The target is the ATP-binding protein of a putative iron-siderophore ABC transporter from Tissierellia, or possibly one domain of it.

Target sequence: MNHLDEPLNNLDMKHSVEIMKTLRRLVDELGKTVGLVVHDINFASCYSDYVVILNNGRIAKEGGVDEIINKEILEDIYKIEFNIQDIKNNRICVYY

The site is a pair of target strands flanked by helices, and the design is an 80-residue minibinder.

Starting binder: PNFAILASEEEEDLTEEEKEKAIEKSLKQIIKKLKGQPSILIVIVSDVSEEMADRLVNILRKAFKLLGIDDAIVLRIPNN

In silico complex, binder last:
Amino acid sequence: MNHLDEPLNNLDMKHSVEIMKTLRRLVDELGKTVGLVVHDINFASCYSDYVVILNNGRIAKEGGVDEIINKEILEDIYKIEFNIQDIKNNRICVYY
Amino acid sequence: PNFAILASEEEEDLTEEEKEKAIEKSLKQIIKKLKGQPSILIVIVSDVSEEMADRLVNILRKAFKLLGIDDAIVLRIPNN
């Protein structure tokens, strides 16, 4: 029936990507509004329009995705080195 | 990483309830700015409990409803 209403506790990478692509289409084609809570900055970098970074129990920064996914901003928030690369039209945050 | 040290100096003065209320207020203001624009709003969380992440979903859902966006799709993508 409606798979998007189910808990997503055990999604693998393939299903997570397919869900994100489906949500992108719902917004782009059907005019829906979507709110997501994620742990992985690359889901935000690759799929969002607007980002809120919650760090240490408070909103550290919020803004449009192109403003927020920025080397200087992310390094200031997370205190680790970031490298941001464009790979096949995706902005990928590398911090390992 | 130094994130934990910096946060301990300022954030541990607030209860979890006080932090949650502040987040809710801010999210309502953000959603109000986005009202009328179909969009994906993503809240990135780090080092939060599963319980807190579920509460954030509920806070977002409530904020969308309070601002007249009754059919917003709100969910959590679990940590891989």

The binder's first strand, Ser39 to Ser46, lies between the target strands, pairing with Val34 to Val38 on one side and Tyr50 to Leu54 on the other. Its second strand pairs with target Thr33 to Val37. Every structure and binding effect here is computed rather than measured. Each mutant is built on the reference, the best design so far, and compared with it.

Following R76K, how does the binder compare with the reference?

Result: It is predicted to bind comparably. Lysine keeps the positive charge on the binder's second strand and rests against target Val37 as arginine does. Arg76 stays.

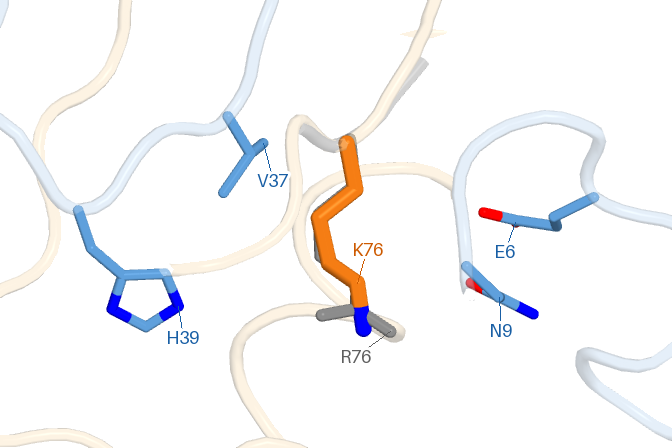
R76K near target Val37 and His39, with the old side chain gray, the new one orange and target residues blue. Throughout, dashed lines are the polar contacts of just the one model drawn; the text follows the consensus of the predictions, so the two can differ.

How does L75M change binding?

Result: It leaves predicted binding as is. Flexible methionine keeps this second-strand position's backbone bonds to target Gly35 and Val37 and its contact with Leu36. It also reaches target Leu23, to no evident benefit, and is not kept.

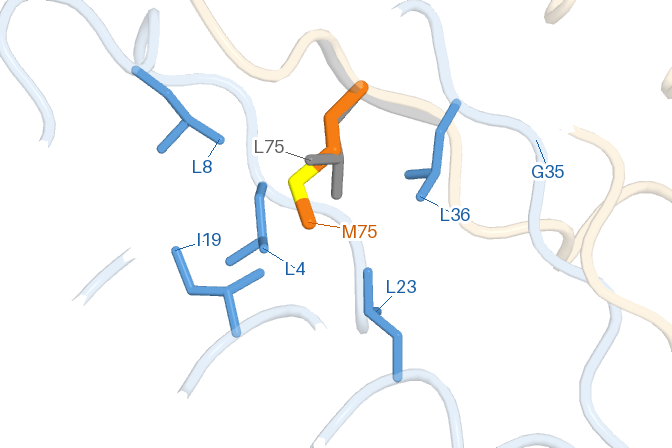
L75M with target Leu23, Gly35 and Leu36.

Does A7G strengthen, weaken or preserve binding?

Result: Preserves it, by this estimate. Neither alanine nor glycine makes lasting target contact from the binder's first helix, which may explain the indifference. Ala7 stays.

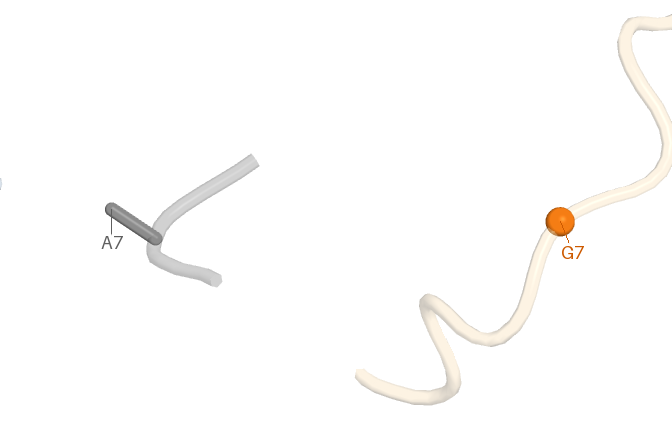
A7G, with the old binder overlaid on the new pose and no target residue near enough to draw.

How does the P78Y mutant compare with the reference?

Result: Modelled binding is comparable. The binder's loop proline only grazes target His39, while tyrosine lies against target Asn9. That polar neighbour may offer a ring little reward, and the edit is dropped.

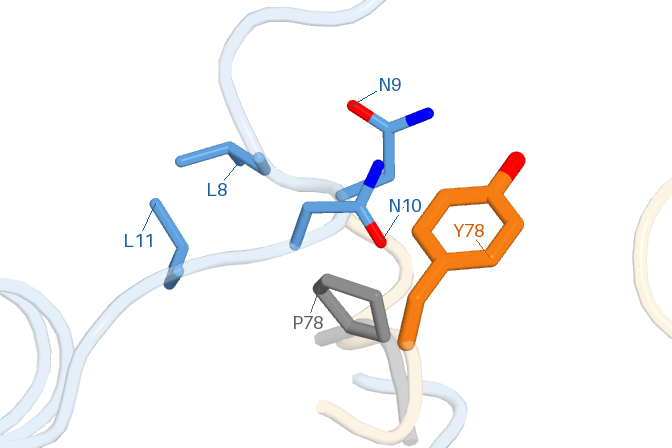
P78Y beside target Leu8, Asn9 and Asn10.

What does A53Y/L60F/L75F do to binding?

Result: It erodes predicted binding and is discarded. From the binder's third helix, Tyr53 hydrogen-bonds to the backbone of target Val37, and Phe60 covers target Gly35 to Val37, where the old residues hardly reach. Binder Phe75 adds target Ile19 and Leu23. However, binder Leu27, Ile40 and Ala72 lose contacts, so the rings together may crowd the fit.

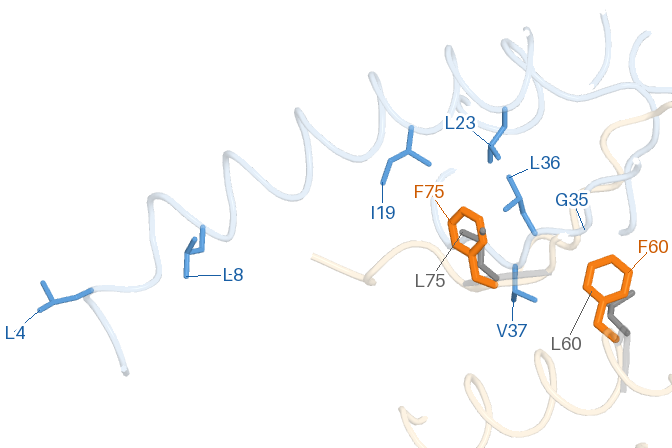
L75F and L60F around target Ile19, Leu23, Leu36 and Val37.

What is your best estimate for F3Y/I30H/P38V?

Result: Weaker binding, by this estimate, so the reference stands. In the binder's second helix, His30 hydrogen-bonds to target Glu62 but gives up isoleucine's hydrophobic contacts with Tyr50 and Val52. Binder Val38 loses proline's contact with target Gly31, and Tyr3 has no steady partner. The pose moves, and binder Ile40 replaces Ser39 as backbone partner of target Val34, suggesting a slipped strand. No edit can be singled out.

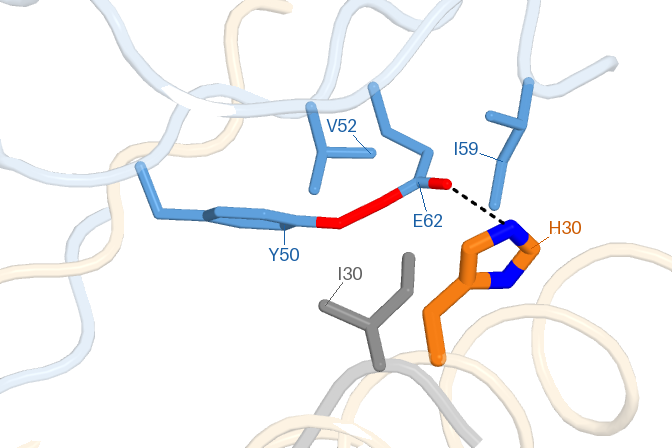
I30H facing target Tyr50, Val52 and Glu62.

Following D47N, how does the binder compare?

Result: It is predicted to bind better and becomes the reference. In the loop after the binder's first strand, aspartate has no steady partner, whereas asparagine nestles against target Asn56 and hydrogen-bonds to it. Binder Ser46 also gains a backbone bond to target Leu54. A neutral amide, able to both donate and accept hydrogen bonds, plausibly secures this end of the strand.

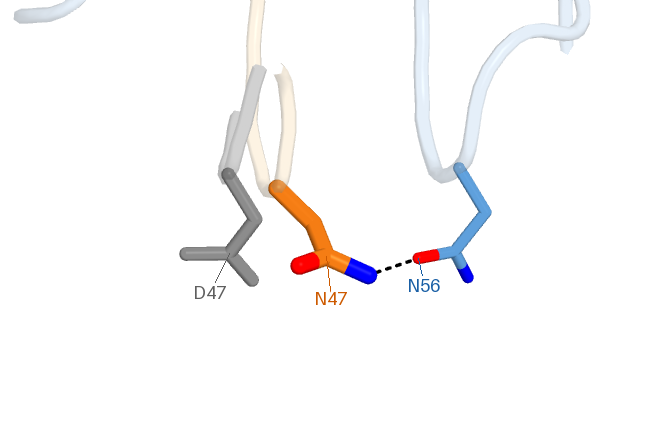
D47N next to target Asn56.

With Asn47 in place, how does L75M change binding?

Result: Computed binding is essentially unchanged. Leucine now touches target Leu23 and Leu36, and methionine extends to Leu4 and Leu8 as well. Leucine appears sufficient for this hydrophobic patch and stays.

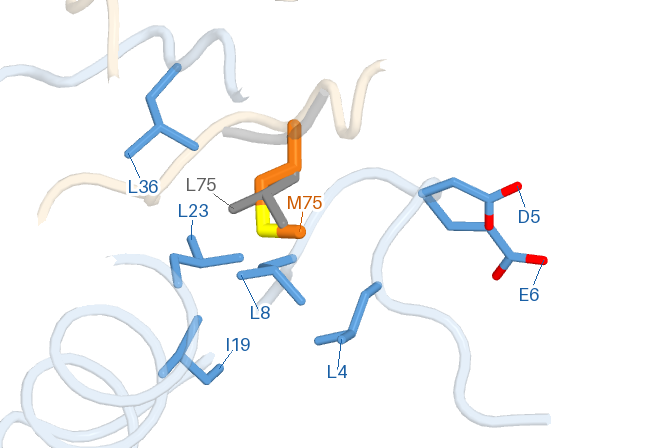
L75M among target Leu4, Leu8, Leu23 and Leu36.

Does I40E/A53K/I73H strengthen, weaken or preserve binding?

Result: Weakens it, by this estimate, and the edits are dropped. Binder Ile40 sits among target Leu23, Val27, Val34 and Leu36. Glutamate forfeits that packing and the backbone bonds to target Asp49 and Tyr50. Binder Lys53 and His73 add contacts with target Val37 and Lys32, respectively. Putting a charge at a hydrophobic anchor is the likeliest cost, though it is not tested alone.

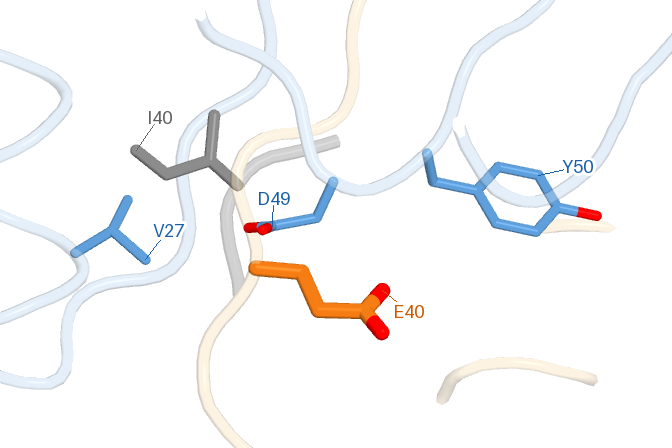
I40E near target Val27, Asp49 and Tyr50, with the old binder overlaid on the new pose.

How does K19E/I42V/F64I compare with the reference?

Result: It is predicted to bind worse and is set aside. Binder Val42 keeps isoleucine's first-strand contacts, and position 19 only brushes target Gly57 with either charge. The clearest loss is in the binder's third helix, where Phe64 covers target Thr33 and Gly35 and isoleucine does not. A broad ring may suit the flat surface that glycine leaves.

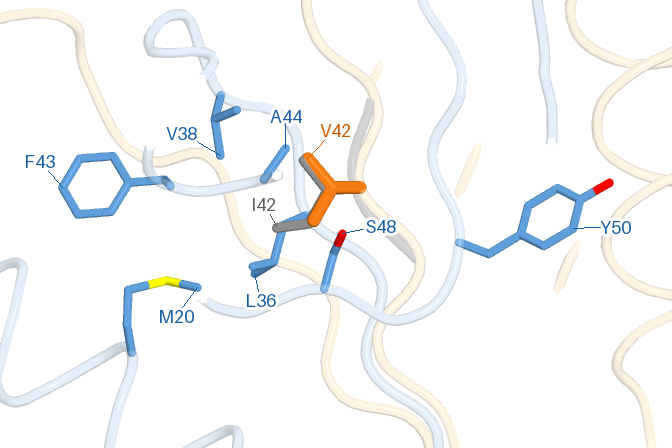
I42V among target Leu36, Val38, Ala44 and Ser48.

What effect does L41Q/I69V/L75Y have?

Result: It erodes modelled binding and is not kept. The pose changes, with binder Gln41 leaving leucine's backbone partners, target Val34 and Leu36, for Asp49 and Tyr50, which normally pair with binder Ile40. This looks like a strand out of register. Binder Tyr75 trades target Leu23 and Leu36 for Ile19, while Val69 still meets target Thr33.

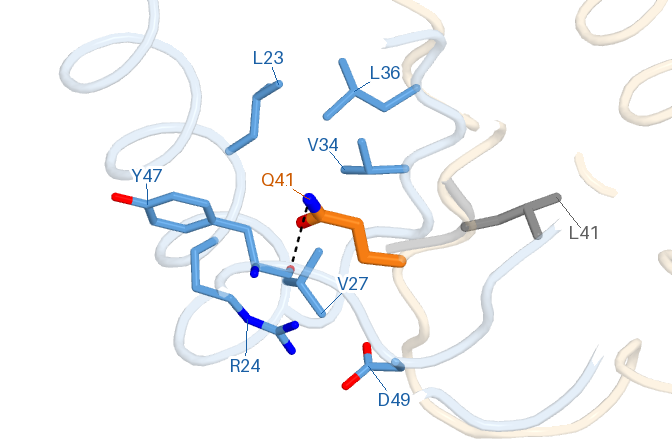
L41Q near target Val27, Val34, Tyr47 and Asp49.

Would you expect K19Q/N47F/A72L to strengthen, weaken or preserve binding?

Result: It weakens binding greatly, by this estimate, and is discarded. Binder Phe47 cannot make asparagine's side-chain hydrogen bond to target Asn56 and finds no lasting contact. Binder Leu72 loosens alanine's contact with target Thr33, and Gln19 remains peripheral. Losing Asn47 probably matters, but the other edits may contribute.

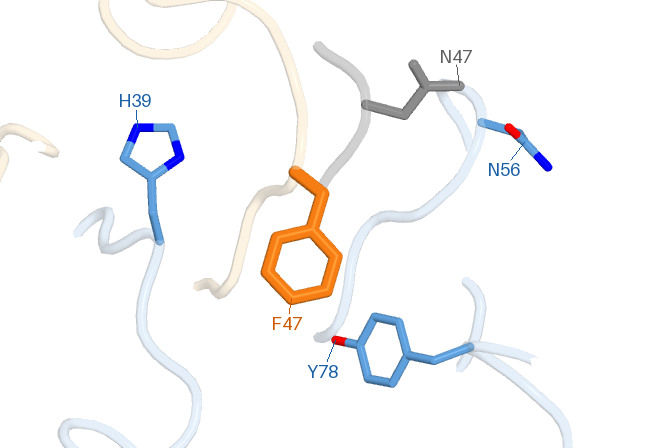
N47F with target His39, Asn56 and Tyr78.

Following K33R/L34M/V48A, how does the binder compare?

Result: It is expected to bind comparably, so the reference stays. In the binder's second helix, Arg33 loses lysine's salt bridge to target Glu62 but still bonds to Tyr50, and Met34 rests on that tyrosine as leucine does. Binder position 48 makes only glancing contact either way. The salt bridge seems dispensable in this combination.

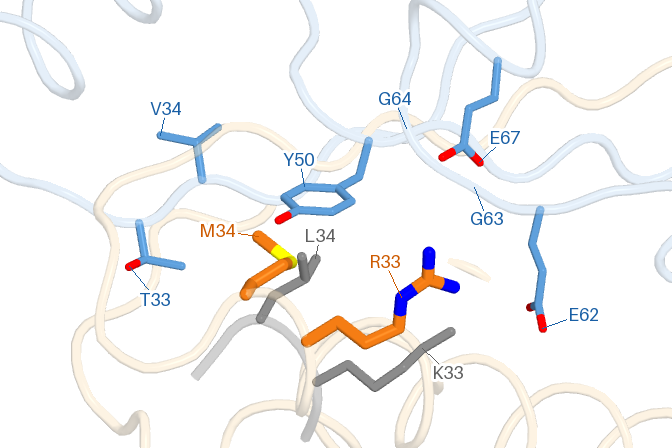
K33R and L34M around target Tyr50 and Glu62.

How does P38E change binding?

Result: It erodes predicted binding and is dropped. Proline, just before the binder's first strand, sits against target Gly31, while glutamate has no steady contact. Neighbouring binder Ser39 also loses its backbone bond to target Val34. Proline's rigidity may help align the start of the strand.

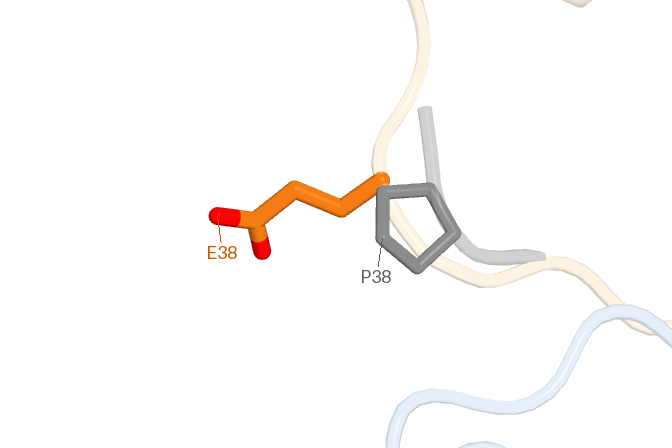
P38E, with the old binder overlaid on the new pose and no target residue within drawing range.

Does S39N strengthen, weaken or preserve binding?

Result: Weakens it, by this estimate, so Ser39 stays. The binder's serine pairs with the backbone of target Val34 and touches Asp49. Asparagine loses both and meets target Gly31, while binder Ile40 loses target Leu23. The strand's entrance seems to need a small side chain.

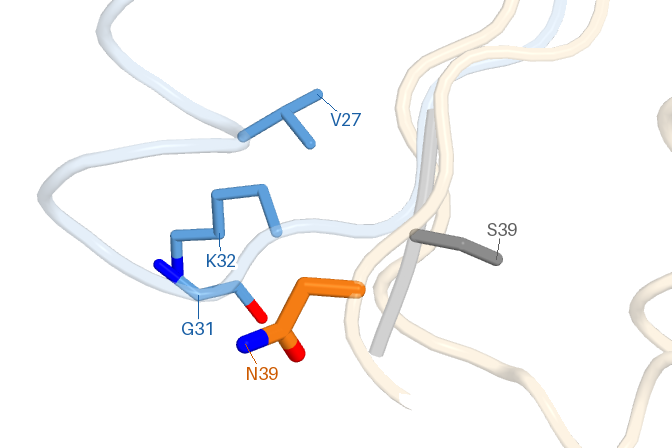
S39N near target Val27, Gly31 and Lys32, with the old binder overlaid on the new pose.

How does S26H/I42T/N80Q compare with the reference?

Result: It is predicted to bind better and becomes the reference. Where serine in the binder's second helix scarcely reaches target Ile59, His26 leans on it and hydrogen-bonds to Glu62. Binder Thr42, branched like isoleucine, retains the strand pairing and packing against target Leu36, Val38 and Ala44, and adds a hydrogen bond to Ser48. At the binder's tail, Gln80 reaches target Asp12, which asparagine does not. Any of these gains could be responsible.

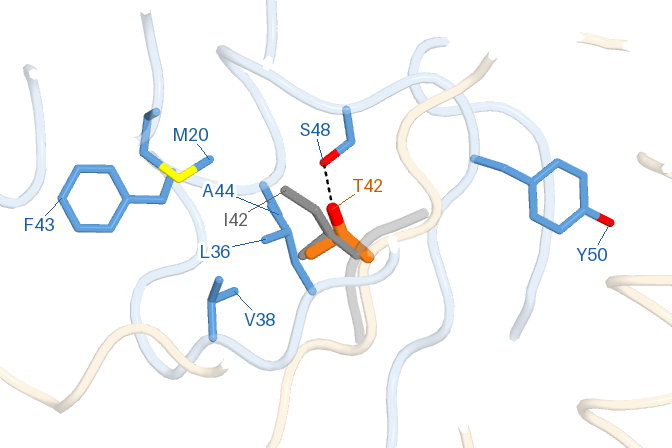
I42T among target Leu36, Val38, Ala44 and Ser48.

What does N79K do to binding?

Result: It leaves computed binding as is. Both residues lie against target His39 from the binder's tail, and the added charge finds no salt bridge. Asn79 stays.

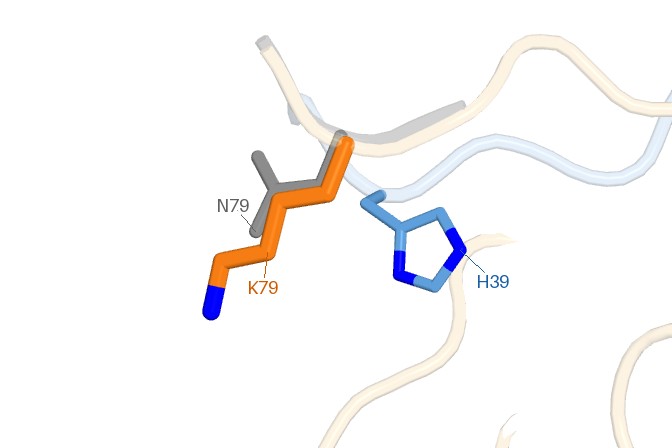
N79K beside target His39.

The best design overall carries S26H/I42T/D47N/N80Q. It is predicted to bind better than the start, with a confidently modelled interface.

Final binder: PNFAILASEEEEDLTEEEKEKAIEKHLKQIIKKLKGQPSILTVIVSNVSEEMADRLVNILRKAFKLLGIDDAIVLRIPNQ

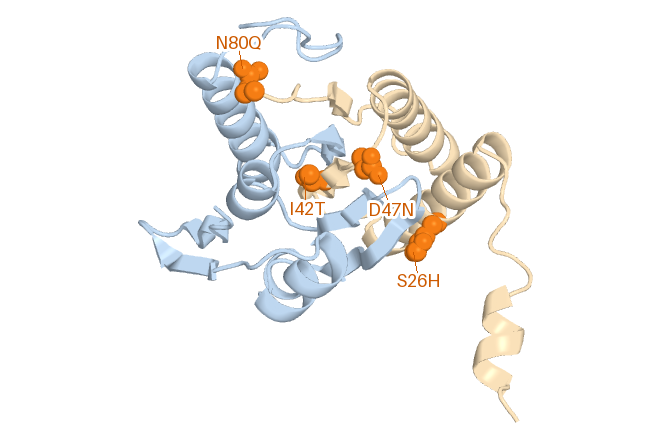
The final complex, with the target pale blue, the binder pale orange and side chains that differ from the start as orange spheres.

The predictions favor a binder whose first strand stays in register between the target's strands, with rigid Pro38 and small Ser39 at its entrance, hydrophobic Ile40 and Leu41 next, and Asn47 beyond its end to bond with target Asn56. Binder His26, Thr42 and Gln80 are favored as a set, reaching target Glu62, Ser48 and Asp12, respectively. Leucine or methionine suits binder position 75, against target Leu23 and Leu36.

The predictions disfavor glutamate at binder position 38 and asparagine at 39. On the less certain evidence of combined edits, they also argue against charged or polar residues at 30, 40 and 41, aromatic rings at 47 and 75, and removing the ring at 64. Extra contacts alone often bring no predicted gain, and every mutant that breaks the pairing of binder Ser39 with target Val34 fares worse.